# Mutating a minibinder against a HIT family protein

The target is a HIT family protein from Candidatus Parcubacteria bacterium.

Target sequence: MNQNDNNKETHDQDNIEANCLFCKVLRSETPSTKVYEDDETLAFLNIFPHTRGHMLIIPKNHHENIYSTPVETWCRMNITAQKITIAMKNALSADGVNLLMNNESSAGQVIFHTHIHIIPRYNDFTEEKYTYAENETDELAKELKEVL

Starting minibinder: MSESIKELKKELKELFEKYLKQPDSLYEAIEAIGLETLAFINFYVKEKGKDLEELKKEFVEMFDDLIEILEEKGLKGVEKHAKKVKEYIKKLN

The two are predicted to dock like this:
Amino acid sequence: MNQNDNNKETHDQDNIEANCLFCKVLRSETPSTKVYEDDETLAFLNIFPHTRGHMLIIPKNHHENIYSTPVETWCRMNITAQKITIAMKNALSADGVNLLMNNESSAGQVIFHTHIHIIPRYNDFTEEKYTYAENETDELAKELKEVL
Amino acid sequence: MSESIKELKKELKELFEKYLKQPDSLYEAIEAIGLETLAFINFYVKEKGKDLEELKKEFVEMFDDLIEILEEKGLKGVEKHAKKVKEYIKKLN
């Protein structure tokens, strides 16, 4: 057991999962390349992407998946998703963009914090997953932020 | 320190084993394992001043174990993905 067994969580932290990976990203406990942030949402680069520029959009409040996500939060995530999608066209010259969400394990969800994948596509049609070069994520974030 | 590493490696191997029968979920599981590893390394280097290279070695060994299992099960797509996560960890500065 850790040494915090007698500490009580404050009521203000009811929606934050101590062990949630995306909550750790929000608390900066996991290195991440953040591209866009507002009061309710965060967009950051997937460091193990399908394609160059693959991003994740998460709410700042912890919700497991679409079934438990408040409608207002879902709407705010989609506003962010639209901004990100347009940025991929303008900054990365994406030829197309997928918006994808997995809900529950049978649909491929493993991290139980609501998230939308935004995946830019390019007409070169490679099937291999993209691998970033050193420092490339920082440079990519700068390009994207210029049009956000 | 070595006890904290042992505990995390055990938890991550259990997560991996939970999803071995669900190949579609195993991609996200590998990413989750990678992110937990990065969070742990960041904390211990930044907050405790621990040796980055020692931590990298420990978790690269863990990924080698996972990759071996993926090879034995013929899960080539996930194996390739796990190798990319391992290489990211090896390249941390």

Every structure and binding effect described here is predicted by computation, not measured.

## Proline at 25, isoleucine at 38

The first variant puts proline in place of the binder's Ser25, which hydrogen-bonds to the backbone of target Ser105, and isoleucine in place of Leu38, which grazes target Thr30, Pro31 and Ile47. Predicted affinity decreases, so the starting design remains the parent sequence. Pro25 meets target Gly108 and Ile38 reaches target Phe48, but both residue types suit helices less well, which may outweigh these contacts.

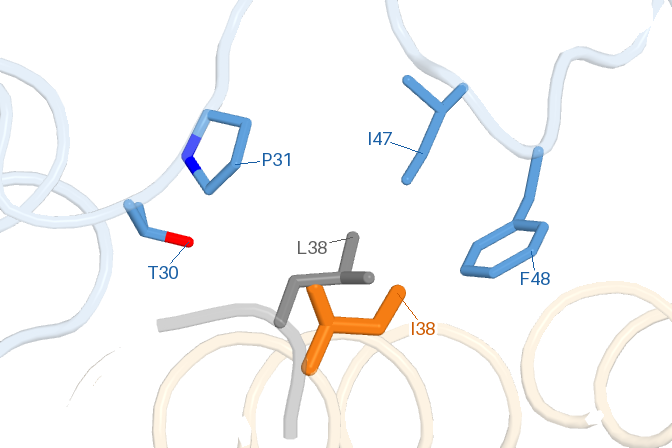
Isoleucine (orange) in place of Leu38 (gray), with target Thr30, Pro31, Ile47 and Phe48 in blue. In every panel, a dashed line is a polar contact in that particular model; only those that persist from model to model count as bonds in the text.

## Glutamine at 31, asparagine at 35

Glutamine goes in place of Glu31, which rests against target Phe48, and asparagine in place of Leu35, which contacts target Leu21 and Ile47. The predicted effect is negative. Gln31 adds hydrogen bonds to the target's Asn46 and Phe48 backbone, while Asn35 trades Ile47 for Phe48. A polar amide among these greasy residues is a plausible cost.

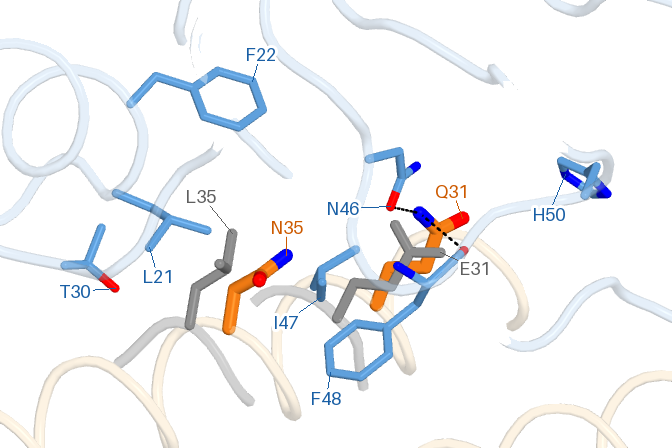
Asparagine in place of Leu35 and glutamine in place of Glu31, near target Leu21, Asn46, Ile47 and Phe48.

## Methionine at 32, phenylalanine at 85

The binder's Ala32 touches target Ile111, and its Val85 touches target Phe48. Methionine in place of Ala32 with phenylalanine in place of Val85 is predicted to impair binding severely. No reliable bound arrangement emerges. Both replacements are larger, so either could crowd the interface.

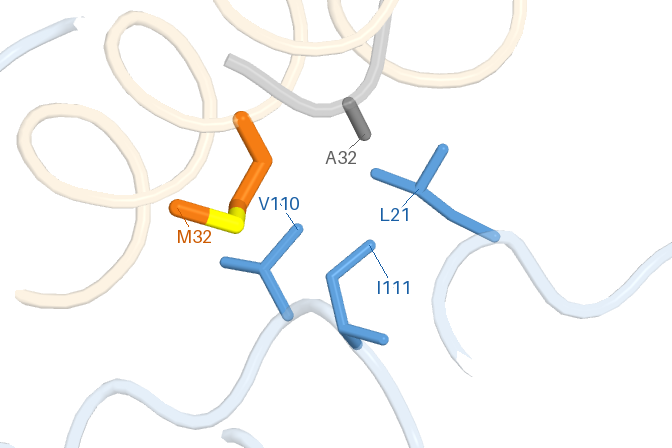
Methionine in place of Ala32, with target Leu21, Val110 and Ile111.

## Isoleucine at 19, arginine at 80

This variant has isoleucine in place of Tyr19, which lies against target Val110, and arginine in place of Lys80, which only brushes target Glu128. Predicted affinity falls. The binder's placement becomes uncertain, leaving no dependable contacts to explain why.

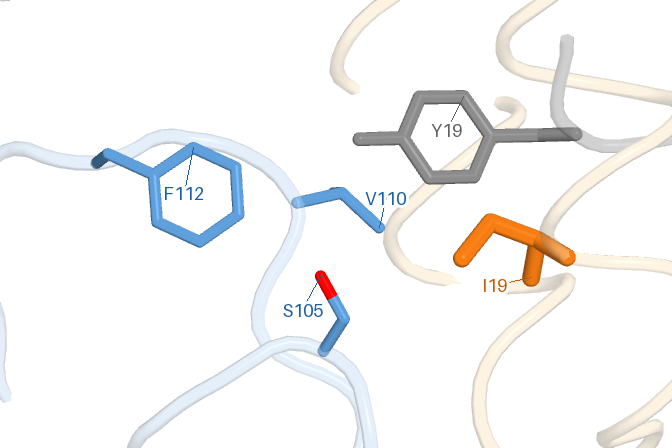
Isoleucine in place of Tyr19, with target Ser105, Val110 and Phe112.

## Lysine at 28, isoleucine at 35

Binder Glu28 nestles against target Gln109 and Val110 and hydrogen-bonds to the backbone of Val110 and Ile111. Lysine in place of Glu28 comes with isoleucine in place of Leu35, the neighbor of target Leu21 and Ile47. The predicted effect is negative, and the complex cannot be modelled with confidence. Lysine cannot accept hydrogen bonds from backbone amides as glutamate can, a likely problem, though Ile35 may contribute.

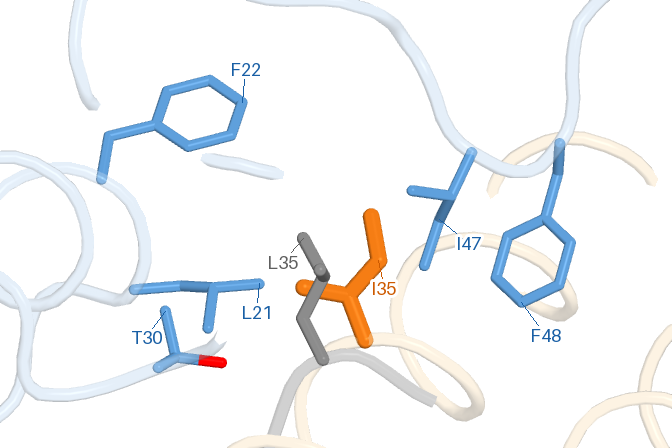
Isoleucine in place of Leu35, with target Leu21, Phe22, Ile47 and Phe48.

## Alanine at 25

Alanine in place of Ser25 removes the hydroxyl that bonds to the backbone of target Ser105. This is predicted to improve binding, and the variant becomes the parent sequence.

Ala25 sits against target Gly108. Elsewhere, binder Glu28 gains a hydrogen bond to target His115, Lys80 a salt bridge to target Glu128, and His81 a contact with target Lys129. A small, helix-friendly residue may let the whole face settle better.

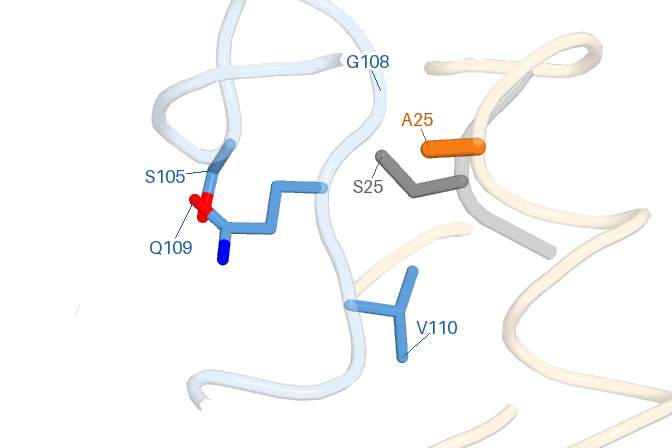
Alanine in place of Ser25, with target Ser105, Gly108, Gln109 and Val110.

## Arginine at 25, phenylalanine at 35

Next come arginine in place of Ala25, beside target Gly108, and phenylalanine in place of Leu35, beside target Leu21 and Ile47. Predicted affinity drops sharply. The model finds no convincing way to seat the binder, perhaps because both mutations add bulk where the proteins already meet.

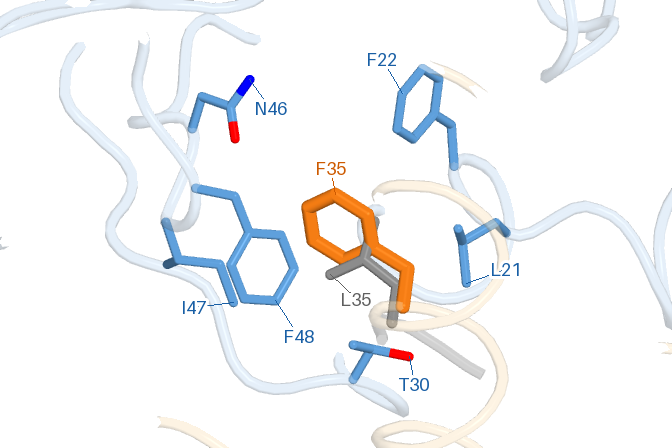
Phenylalanine in place of Leu35, with target Leu21, Phe22, Ile47 and Phe48.

## Arginine at 15, glutamine at 85

In the parent sequence, Leu15 contacts target Val110 and Val85 contacts target Phe48. With arginine in place of Leu15 and glutamine in place of Val85, the predicted effect is strongly negative. How the chains meet is left unresolved. Polar side chains probably serve these hydrophobic spots poorly, and may also weaken the binder's own helical bundle.

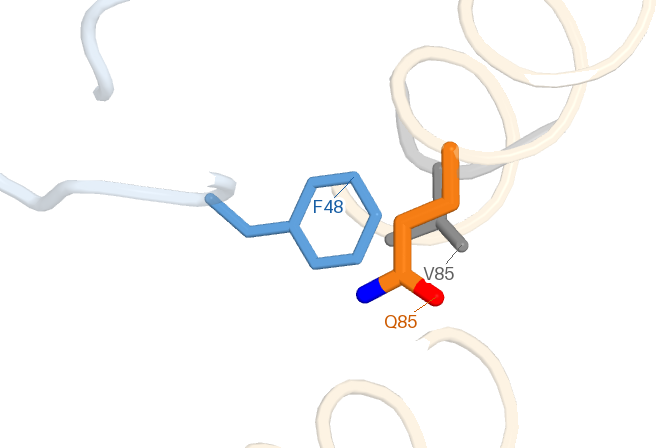
Glutamine in place of Val85, with target Phe48.

## Arginine at 25

Here arginine in place of Ala25, the residue against target Gly108, is the only mutation. It is predicted to impair binding greatly. Arg25 still reaches Gly108, but binder Tyr19 loses a hydrogen bond to target Ser105. A long, charged side chain seems to fit badly so close to this target loop, and it could account for the earlier result with Phe35 by itself.

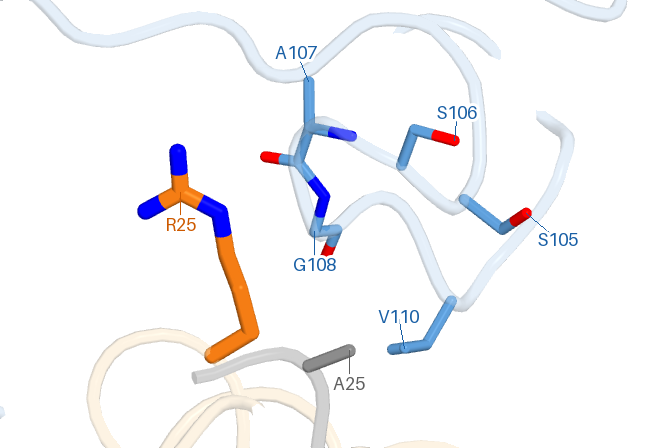
Arginine in place of Ala25, with target Ser105, Ser106, Gly108 and Val110.

## Isoleucine at 19, glutamine at 84

Binder Tyr19 now touches target Ser105 and Val110, hydrogen-bonding to the serine, while Lys84 bonds to target Thr131 and the Lys129 backbone. Isoleucine in place of Tyr19 and glutamine in place of Lys84 together decrease predicted affinity.

Gln84 bonds to target Lys129, Thr131 and the Tyr130 backbone, but Ile19 keeps only Val110, and binder Lys80 loses its salt bridge. Both variants with Ile19 fare worse, hinting that tyrosine's reach matters, although neither isolates it.

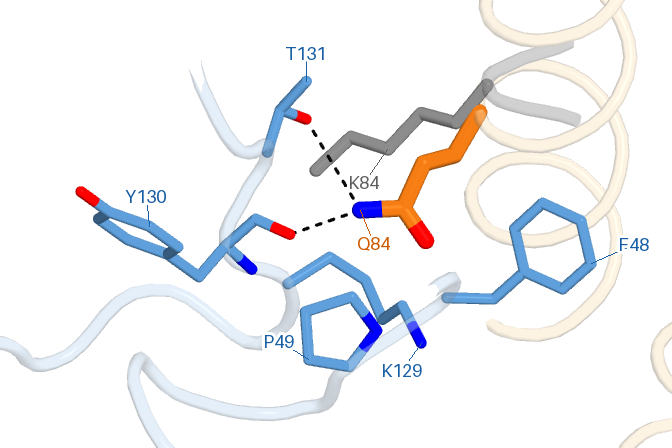
Glutamine in place of Lys84, with target Phe48, Lys129, Tyr130 and Thr131.

## Phenylalanine at 36, lysine at 88

Phenylalanine goes in place of Glu36, which touches target Leu21 and forms a salt bridge with target Lys24. Lysine goes in place of Tyr88, which covers target Ile47 and Phe48. The predicted effect is large and negative. Both newcomers keep the hydrophobic neighbors, but the salt bridge disappears, and lysine is probably a poor substitute for a ring on this oily patch.

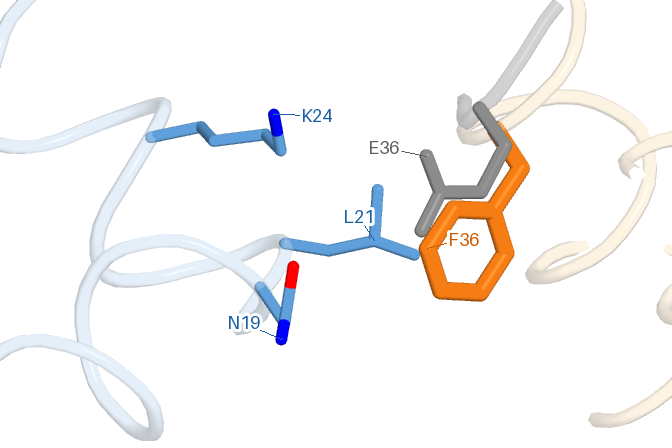
Phenylalanine in place of Glu36, with target Asn19, Leu21 and Lys24.

## Arginine at 36

Arginine in place of Glu36 reverses the charge that pairs with target Lys24. Predicted affinity decreases. Arg36 keeps the contact with target Leu21, but the Lys24 salt bridge is gone, as is the one from binder Lys80 to target Glu128. Setting a positive charge beside a lysine likely turns attraction into repulsion.

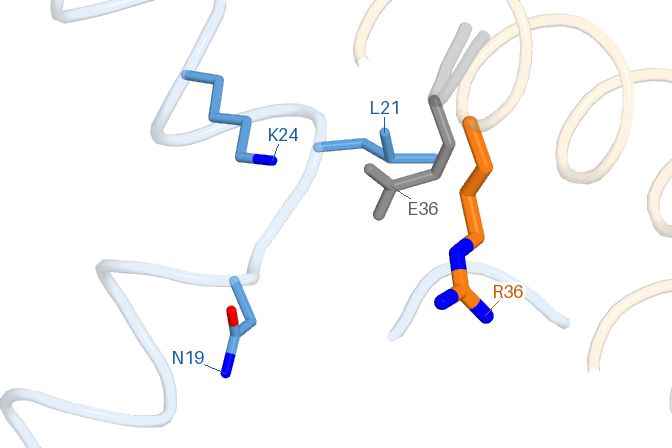
Arginine in place of Glu36, with target Asn19, Leu21 and Lys24.

## Aspartate at 36, leucine at 84

Aspartate in place of Glu36 shortens the partner of target Lys24, and leucine in place of Lys84 replaces the residue bonded to target Lys129 and Thr131. The pair is predicted to impair binding. Asp36 retains the salt bridge, while Leu84 touches Lys129 without hydrogen bonding, and binder Glu28 lets go of target His115. Those missing polar links may be the cause.

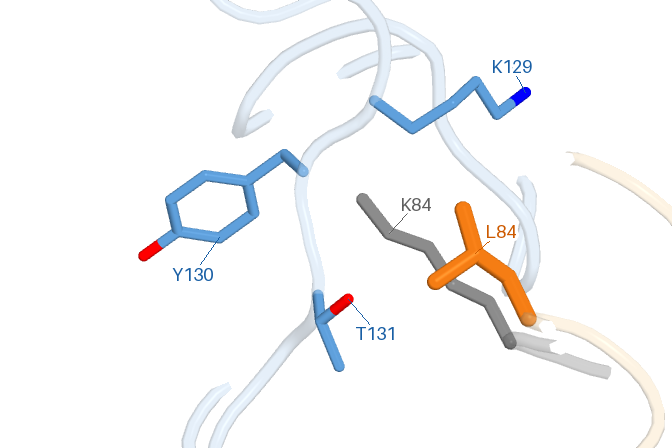
Leucine in place of Lys84, with target Lys129, Tyr130 and Thr131.

## Histidine at 22, lysine at 36

This variant puts histidine in place of Gln22, which skims target Ser105 and Ser106, and lysine in place of Glu36, the partner of target Leu21 and Lys24. The predicted effect is negative. His22 makes no lasting contact, and Lys36 hardly reaches Leu21. As with arginine, a positive charge near target Lys24 looks unfavorable.

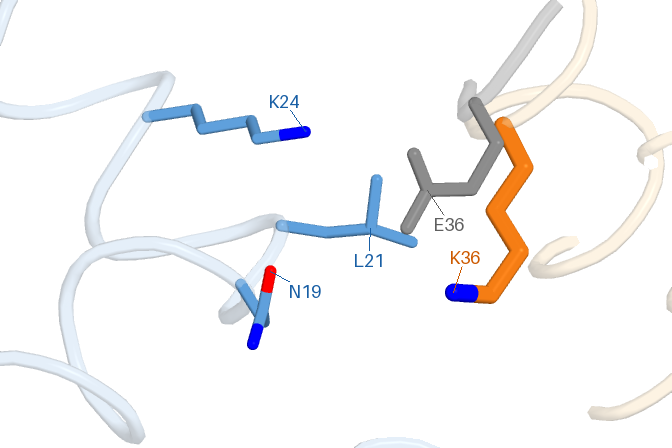
Lysine in place of Glu36, with target Asn19, Leu21 and Lys24.

## Aspartate at 81

Binder His81 touches both Phe48 and Lys129 of the target. With aspartate in place of His81, predicted affinity goes down. Asp81 forms a salt bridge with Lys129 but leaves Phe48, and binder Glu28 loses its bond to target His115. An exposed charge pair may be worth too little to cover those losses.

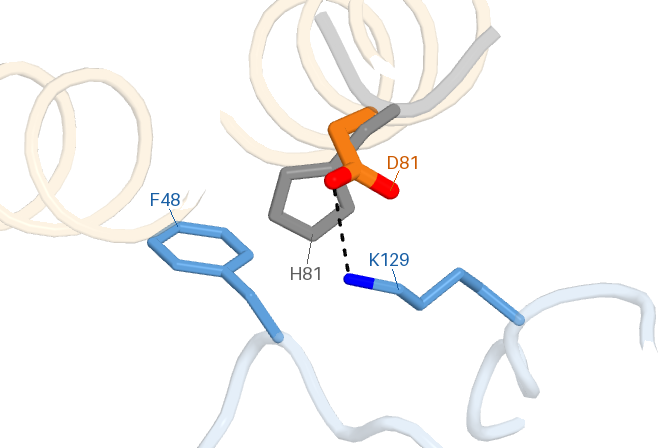
Aspartate in place of His81, with target Phe48 and Lys129.

## Asparagine at 24, aspartate at 31

Asparagine goes in place of the binder's Asp24, which has no consistent target contact, and aspartate in place of Glu31, next to target Phe48. Predicted affinity increases, and both mutations enter the parent sequence.

Asn24 hydrogen-bonds to the backbone of target Ser106, and Asp31 stays against Phe48. Binder Gln22 takes over from Tyr19 in bonding to target Ser105, while the Lys80 salt bridge and His81's contact with target Phe48 lapse. A better grip on the serine loop may explain the gain, but the two mutations cannot be separated.

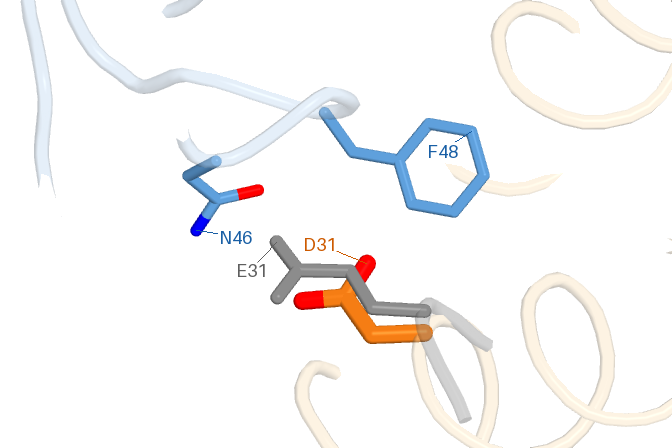
Aspartate in place of Glu31, with target Asn46 and Phe48.

## Serine at 39, methionine at 42

Binder Ala39 lightly touches target Thr30, and Asn42 meets target Pro31. Serine in place of Ala39 with methionine in place of Asn42 has a positive predicted effect, making this the new parent sequence.

Ser39 hydrogen-bonds to the backbone of target Glu29, and Met42 stretches across target Glu29, Thr30 and Pro31. Together, a short hydroxyl and a flexible hydrophobic chain seem to engage more of this loop.

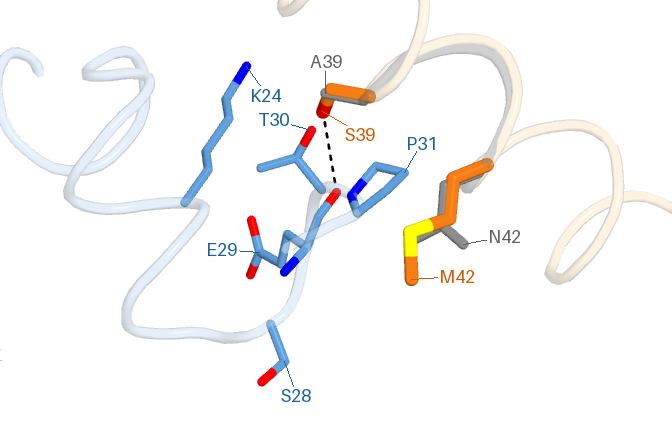
Methionine in place of Asn42 and serine in place of Ala39, with target Glu29, Thr30 and Pro31.

## Aspartate at 36, phenylalanine at 38

Aspartate in place of Glu36, which contacts target Leu21 and Lys24, is paired with phenylalanine in place of Leu38, which contacts target Pro31. Predicted affinity decreases steeply. Asp36 scarcely reaches either partner. Phe38 keeps Pro31 and binder Ser39 gains a bond to target Thr30, but Met42 loses its hold on that loop. The ring may displace the methionine, and the shorter acid may add to the loss.

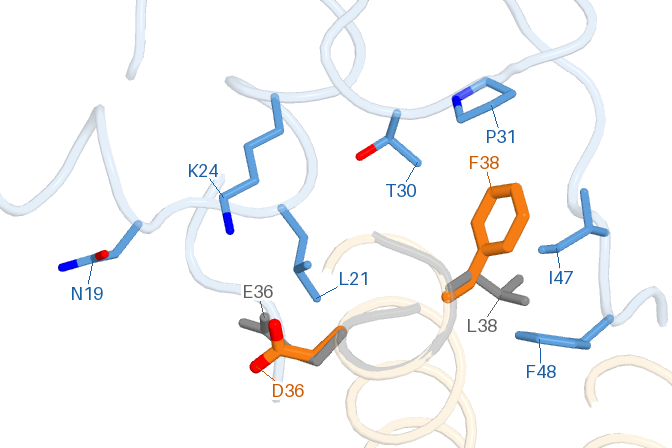
Phenylalanine in place of Leu38 and aspartate in place of Glu36, with target Leu21, Lys24, Thr30 and Pro31.

## What the predictions favor

The best design carries Asn24, Ala25, Asp31, Ser39 and Met42. Its interface is confidently modelled, and its predicted binding is far better than the starting design's.

Final minibinder: MSESIKELKKELKELFEKYLKQPNALYEAIDAIGLETLSFIMFYVKEKGKDLEELKKEFVEMFDDLIEILEEKGLKGVEKHAKKVKEYIKKLN

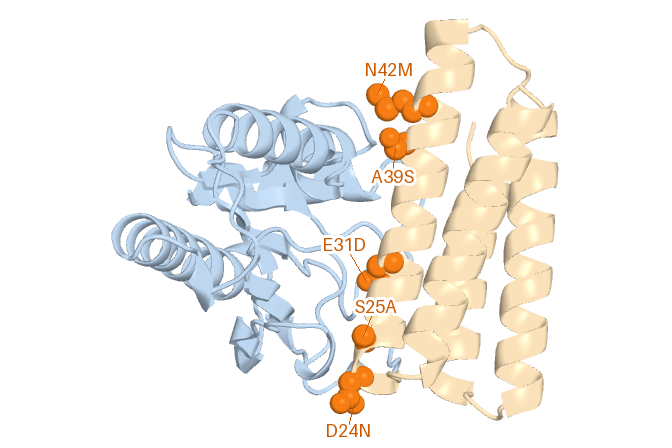
The final complex, with the target in pale blue, the binder in pale orange and side chains that differ from the start as orange spheres.

The predictions favor a hydrophobic center, with binder Leu35, Val85 and Tyr88 covering the target's Leu21, Ile47 and Phe48 patch, and a small Ala32 against target Ile111. Variants that put polar or bulkier residues here all fare worse, though each carries two mutations.

Along the target loop from Ser105 to Ile111, they favor alanine at binder position 25, glutamate at 28 for backbone hydrogen bonds, tyrosine at 19, and amides at 22 and 24. At the target's Glu29 to Pro31 loop, they favor serine at 39 and methionine at 42, with leucine kept at 38. Binder Glu36 suits target Lys24, while His81 and Lys84 suit target Lys129.

The clearest things to avoid are arginine at binder position 25, a positive charge at 36 and aspartate at 81. An added hydrogen bond or salt bridge does not by itself raise predicted affinity, so each is best weighed against the contacts it displaces.